The binder, a nanobody, covers a stretch of strands bordered by loops and a helix on a DUF424 domain-containing protein from unclassified Candidatus Micrarchaeota. All structures and binding outcomes here are computed, not measured.

Target: MFCRVHERFEADGSVTRVAAVCDAKLLGKKFESGGRVLDLKVHRSFYEGKRASAKEVLELLGGCKSANLVGEKAVACGKKAFGRAPSYKIKGVPVLLVFKA

Starting binder: QVQLQESGGGLVQPGGSLRLSCAASGFSFSSYVMSWVRQAPGEGREWVSYISGFGIITYYADSVKGRFTIARDNVKNTLYLLMDSLKSDDTAVYYCARSVNRYFTPDEDAGSYVWGQGTQVTVSS

Modelled complex:
Amino acid sequence: MFCRVHERFEADGSVTRVAAVCDAKLLGKKFESGGRVLDLKVHRSFYEGKRASAKEVLELLGGCKSANLVGEKAVACGKKAFGRAPSYKIKGVPVLLVFKA
Amino acid sequence: QVQLQESGGGLVQPGGSLRLSCAASGFSFSSYVMSWVRQAPGEGREWVSYISGFGIITYYADSVKGRFTIARDNVKNTLYLLMDSLKSDDTAVYYCARSVNRYFTPDEDAGSYVWGQGTQVTVSS
């Protein structure tokens, strides 16, 4: 998997860490289904930081309040770290967008 | 509290272009899927487009695909709809909408939405 951490500036002036995690085989690809678009070509840099194992991703997610996860491996990690949260598929590719309160 | 204010509507000729804006305040903007929804006279609401919190997922209705572009600026807390090649069928009130729940897309959440006041777009020769 590839992973990267982004900082989000909240309206109250606080900073939230946002994890971006993607299965490595999906980077640089675009998926469309039913009018929905998942574009990992335009958004490659959002995910492409360092290569990481599932254990390294789970450790990373423990330090983040938010995650944008794409692919079977990435979403499985996100479900472990954030509990049951709704996920969906675009062209058979699972996606999980989650925020921890 | 939560506020959504649309702007940028107006009268335009067929083939013309408009840029709609939605200024958002009172919530963590990047945590929500944002939508543009239109309502033509005598019609139901049509989901035109939506965009995920960081823009990785977009949706376009078949009626606008290739002509409309949704975008967001999470620094300015502003949602955009760039409308090109406008036709008379695009005449409607355009609403900015936020899902009630964080990260839920319109197809995942059948619940309520927070709505703006709307901006009129009129396409006529």

Numbering is sequential along each chain, not an antibody scheme. Every mutation is in the binder, and each step is built on and compared with the current lead, initially the starting binder.

## Step 1: CDR1 serines

Q: Binder S28 and S31 hydrogen-bond to target E10 and R8, respectively. What do S28→Q and S31→A do?

A: Predicted affinity rises, and this becomes the current lead. Both positions trade their hydrogen bonds for contact with target F99, while binder F54 gains target N68 and F99. Covering that aromatic ring may outweigh the lost bonds.

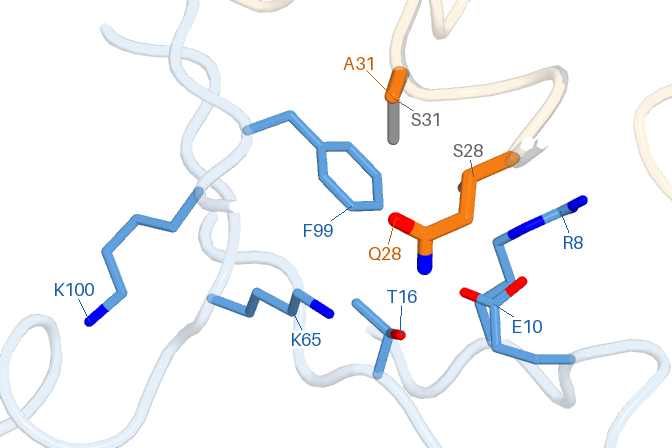
S28→Q and S31→A near target R8, E10 and F99, with old side chains gray, new ones orange and target residues blue. The close-ups each come from a single predicted structure, whose polar contacts are dashed; a bond that most other predictions lack is treated as absent in the text.

## Step 2: Positions 54 and 55

Q: Binder F54 touches target V18, F46, N68 and F99, and binder G55 hydrogen-bonds through its backbone to target H43. How do F54→T and G55→N fare?

A: They are predicted to be severely damaging and are dropped. The binder cannot be placed reliably. Losing the ring, crowding the glycine's position, or both could be responsible.

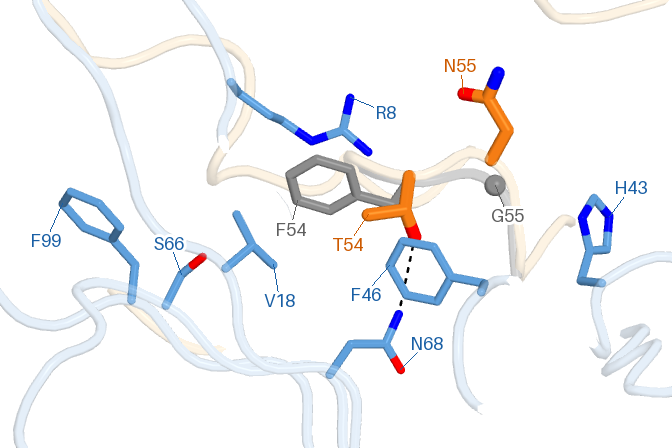
F54→T and G55→N near target V18, H43 and F46.

## Step 3: CDR2 isoleucines

Q: Binder I56 meets target H43, F46, Y47 and L97; binder I57 meets target L38, I90 and V95. What follows from I56→H and I57→M?

A: Predicted affinity falls steeply, so the current lead stays. No dependable binding arrangement emerges. These largely nonpolar patches may need compact, branched side chains.

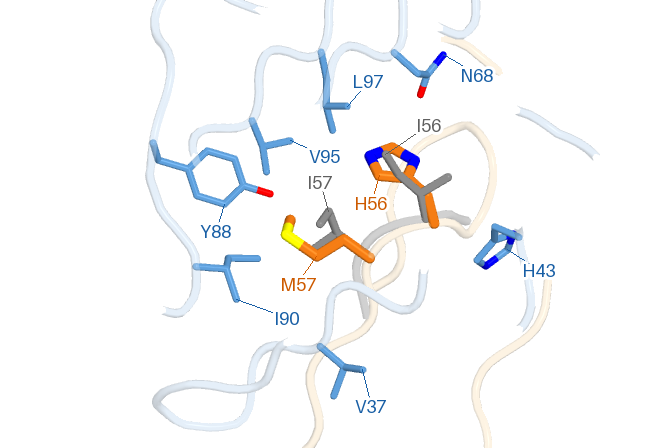
I56→H and I57→M, laid onto the earlier design's pose, near target H43, I90 and V95.

## Step 4: CDR2 tyrosines

Q: Binder Y50 touches and hydrogen-bonds to target R36, while binder Y59 lies against target G35 and R36. What about Y50→I with Y59→F?

A: The pair is predicted to weaken binding and is discarded. I50 makes no lasting contact, and F59 keeps only G35. The tyrosines probably help hold the target's arginine.

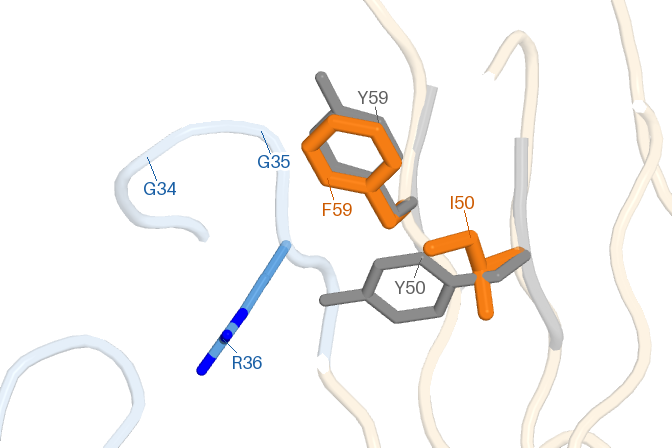
Y50→I and Y59→F near target G35 and R36.

## Step 5: Positions 28 and 33

Q: Binder Q28 touches target F99, whereas binder V33 has no consistent partner. What happens with Q28→T and V33→T?

A: They are predicted to be tolerated, with little change, and are not kept. T28 touches target R8 and hydrogen-bonds to E10 and the A11 backbone; T33 stays unengaged. Binder A31 and F54 lose target F99, so gains and losses may cancel.

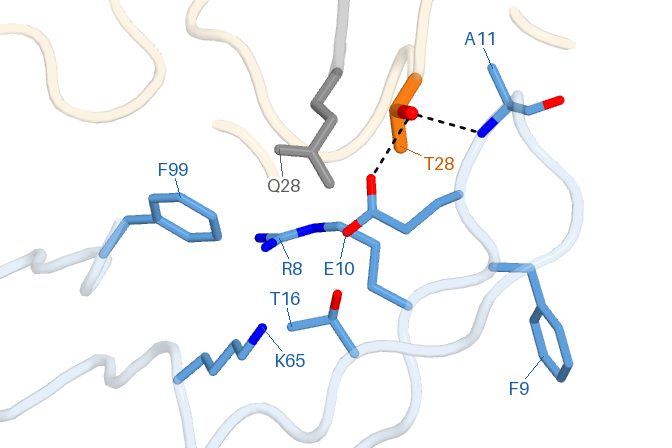
Q28→T near target R8, E10 and A11.

## Step 6: Positions 56 and 102

Q: Binder I56 sits against target H43, F46, Y47 and L97, and binder R102 against target A101. How do I56→L and R102→I compare?

A: Predicted affinity falls sharply, and neither is retained. L56 gains target L38 and a backbone bond with D39 but loses F46 and L97; I102 touches target F99. Leucine's different branching may fit poorly, though losing the arginine could also matter.

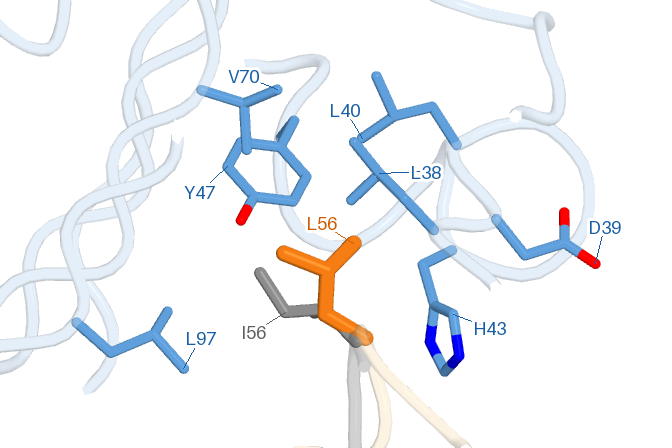
I56→L near target L38, D39, H43 and Y47.

## Step 7: Positions 58 and 106

Q: Binder T58 pairs backbones with target V37, and binder P106 touches target Y88. What do T58→Q and P106→A bring?

A: They are predicted to weaken binding greatly and are dropped. Both contacts survive, and the A106 backbone bonds to target R36, although binder F54 loses target N68 and F99. The contacts do not readily explain so large a fall.

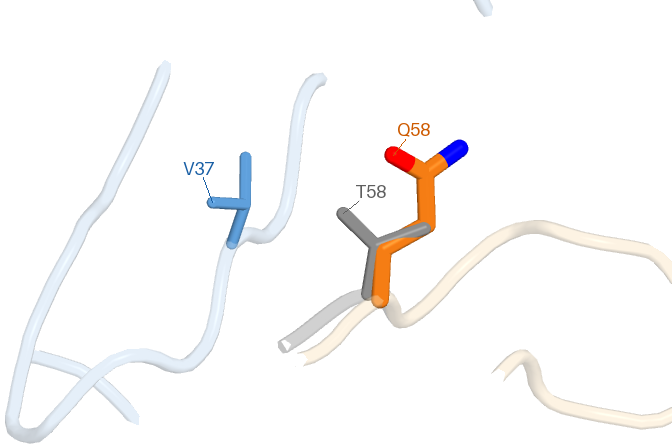
T58→Q near target V37.

## Step 8: Positions 28 and 56

Q: Binder Q28 contacts target F99, and binder I56 contacts target H43, F46, Y47 and L97. What if Q28→F accompanies I56→E?

A: Predicted affinity falls, leaving the current lead in place. F28 shifts to target R8, E10 and T16. E56 hydrogen-bonds to target N68 and the D39 backbone but loses F46 and L97. A charge among nonpolar neighbours may be costly.

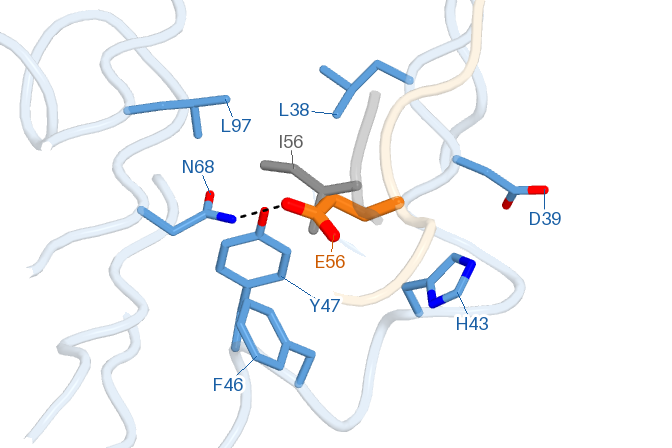
I56→E near target D39, F46, N68 and L97.

## Step 9: Positions 28 and 56 again

Q: Starting from those same Q28 and I56 contacts, how do Q28→Y and I56→L fare?

A: This pair is predicted to be very damaging and is set aside. Y28 touches target E10 and K65. L56 again bonds to the target D39 backbone while losing F46 and L97. The repetition casts suspicion on leucine without isolating it.

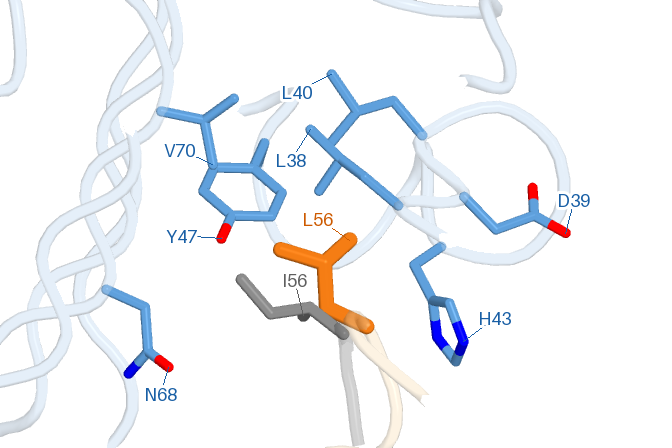
I56→L near target D39, H43, Y47 and N68.

## Step 10: Positions 33 and 106

Q: Binder V33 lacks a regular target contact, and binder P106 rests on target Y88. What comes of V33→T and P106→W?

A: They are predicted to be advantageous, and both enter the current lead. W106 touches target R36 and Y88, while T33 remains unengaged. Binder R102 and F104 gain backbone bonds with target F99 and L97, respectively, suggesting that the pair settles CDR3 along that strand.

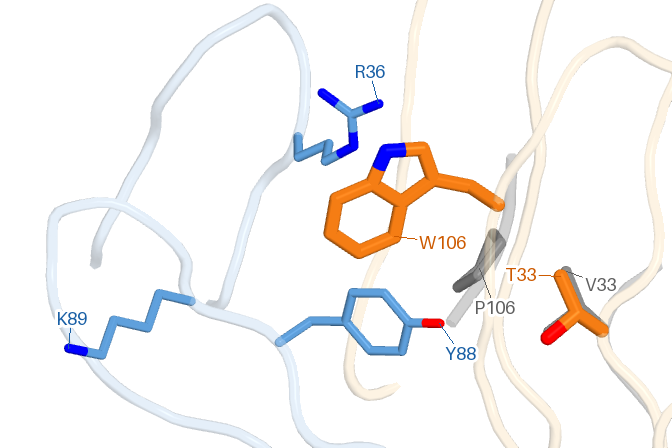
P106→W and V33→T, with target R36, Y88 and K89.

## Step 11: Positions 104 and 105

Q: Binder F104 touches target L97 and pairs with its backbone; binder T105 touches and hydrogen-bonds to target Y88. What do F104→W and T105→I do?

A: Predicted affinity falls heavily, so both are dropped. W104 loses its hold, I105 touches Y88 without the hydrogen bond, and binder R102 loses its bonds to target F99. The added bulk may disrupt the strand pairing.

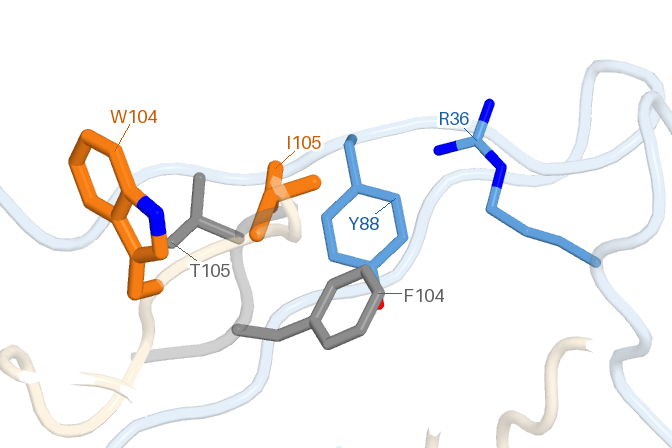
F104→W and T105→I near target R36 and Y88, with the old binder laid onto the new pose.

## Step 12: Positions 31 and 102

Q: Binder A31 touches target F99. Binder R102 touches target F99 and A101 and bonds to the F99 and K100 backbones. What about A31→D with R102→P?

A: The combination is predicted to weaken binding and is not kept. D31 forms a salt bridge with target R8, but P102 only touches F99. Proline lacks both a backbone NH and arginine's side-chain donors, which may outweigh the new bridge.

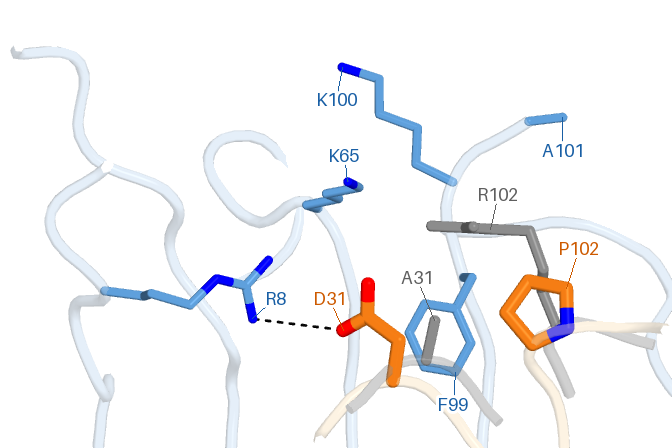
A31→D and R102→P near target R8, F99 and K100.

## Step 13: Positions 56 and 58

Q: Binder I56 now contacts target H43, F46 and Y47, and binder T58 pairs backbones with target V37. How do I56→Y and T58→M fare?

A: They are predicted to be highly damaging, and the current lead stands. The binder's placement becomes uncertain. Tyrosine may be too bulky here, and methionine may support strand pairing less well than threonine.

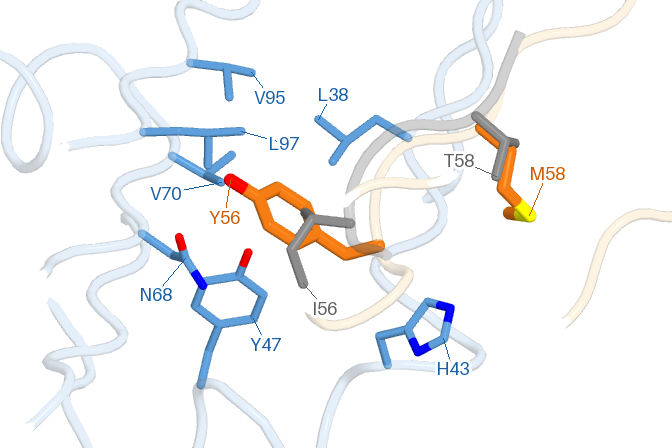
I56→Y and T58→M, with target H43, Y47 and L97.

## Step 14: Positions 104 and 105 again

Q: With binder F104 bonded to the target L97 backbone and binder T105 to target Y88, what follows from F104→V and T105→P?

A: Predicted affinity falls, and the pair is discarded. V104 touches Y88, and P105 touches Y88 and L97, but both hydrogen bonds vanish. As in step 11, nonpolar contact seems a poor substitute for them.

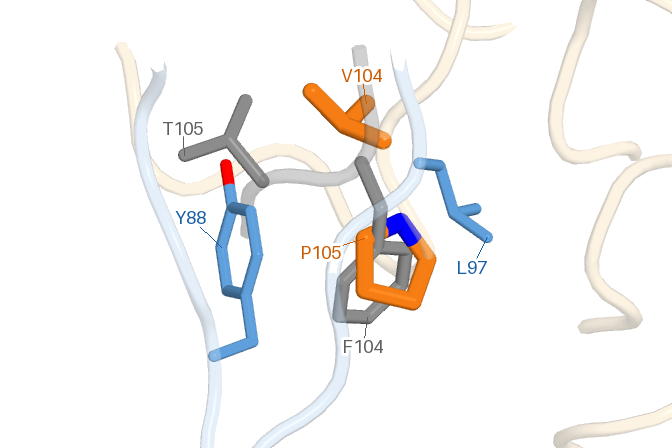
F104→V and T105→P near target Y88 and L97.

## Step 15: Positions 28 and 55

Q: Binder Q28 now hydrogen-bonds to target E10 and touches F99, while the binder G55 backbone bonds to target H43. What do Q28→Y and G55→S bring?

A: They are predicted to strengthen binding and join the current lead. Y28 lies against target K65 and F99 and hydrogen-bonds to S66, S55 keeps the H43 bond, and binder Y32 reaches F99. Aromatic cover of F99 may help, though serine could contribute too.

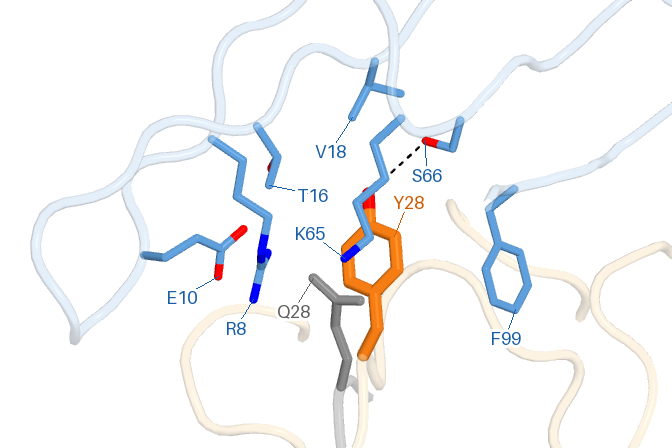
Q28→Y near target K65, S66 and F99.

## Step 16: Positions 28 and 102

Q: Binder Y28 engages target K65, S66 and F99; binder R102 touches target A101 and pairs backbones with F99. What happens with Y28→R and R102→Y?

A: Predicted affinity falls sharply, and neither is adopted. R28 hydrogen-bonds to target S14 and T16 but approaches the positive K65. Y102 touches F99 and A101 without the backbone bond. Repulsion and lost pairing are both plausible causes.

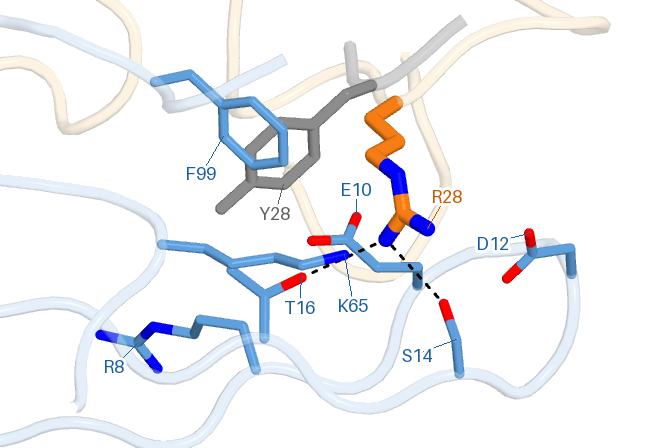
Y28→R near target S14, T16 and K65.

## The resulting design

The best design comes from step 15 and is predicted to bind far better than the start. It carries S28→Y, S31→A, V33→T, G55→S and P106→W.

Final binder: QVQLQESGGGLVQPGGSLRLSCAASGFYFSAYTMSWVRQAPGEGREWVSYISGFSIITYYADSVKGRFTIARDNVKNTLYLLMDSLKSDDTAVYYCARSVNRYFTWDEDAGSYVWGQGTQVTVSS

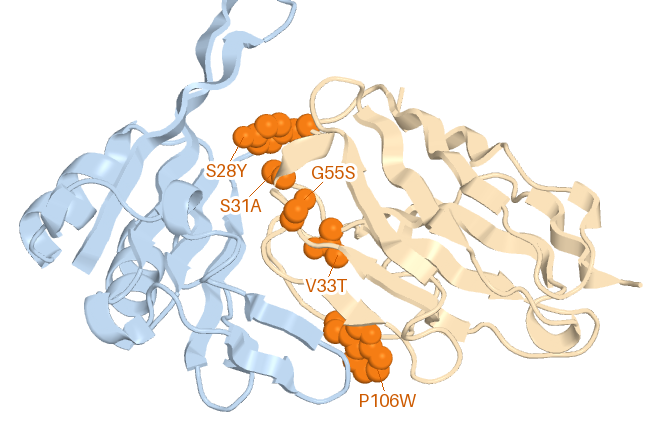
The final complex, with the target pale blue, the binder pale orange and side chains that differ from the start as orange spheres.

## What this target wants

Because mutations come in pairs, preferences at single positions are inferences. In CDR1, the predictions favor tyrosine at 28, small A31 and aromatic Y32 around target F99.

In CDR2, they favor aromatic F54 against target V18 and F46, isoleucine at 56 against target H43, F46 and L97, and isoleucine at 57 against target I90 and V95. Position 55 suits a small residue. Binder Y50 and Y59 meet target R36, while binder T58 and framework Y60 pair backbones with target V37 and G35.

In CDR3, they favor R102 and F104 pairing with the target strand at F99 and L97, Y103 against target P86 and V98, threonine at 105, and a broad ring at 106 against target Y88.

The predictions argue against reshaping binder I56, removing the F54 ring, placing positive charge near target K65, or giving up the CDR3 backbone bonds, even when new contacts appear in return.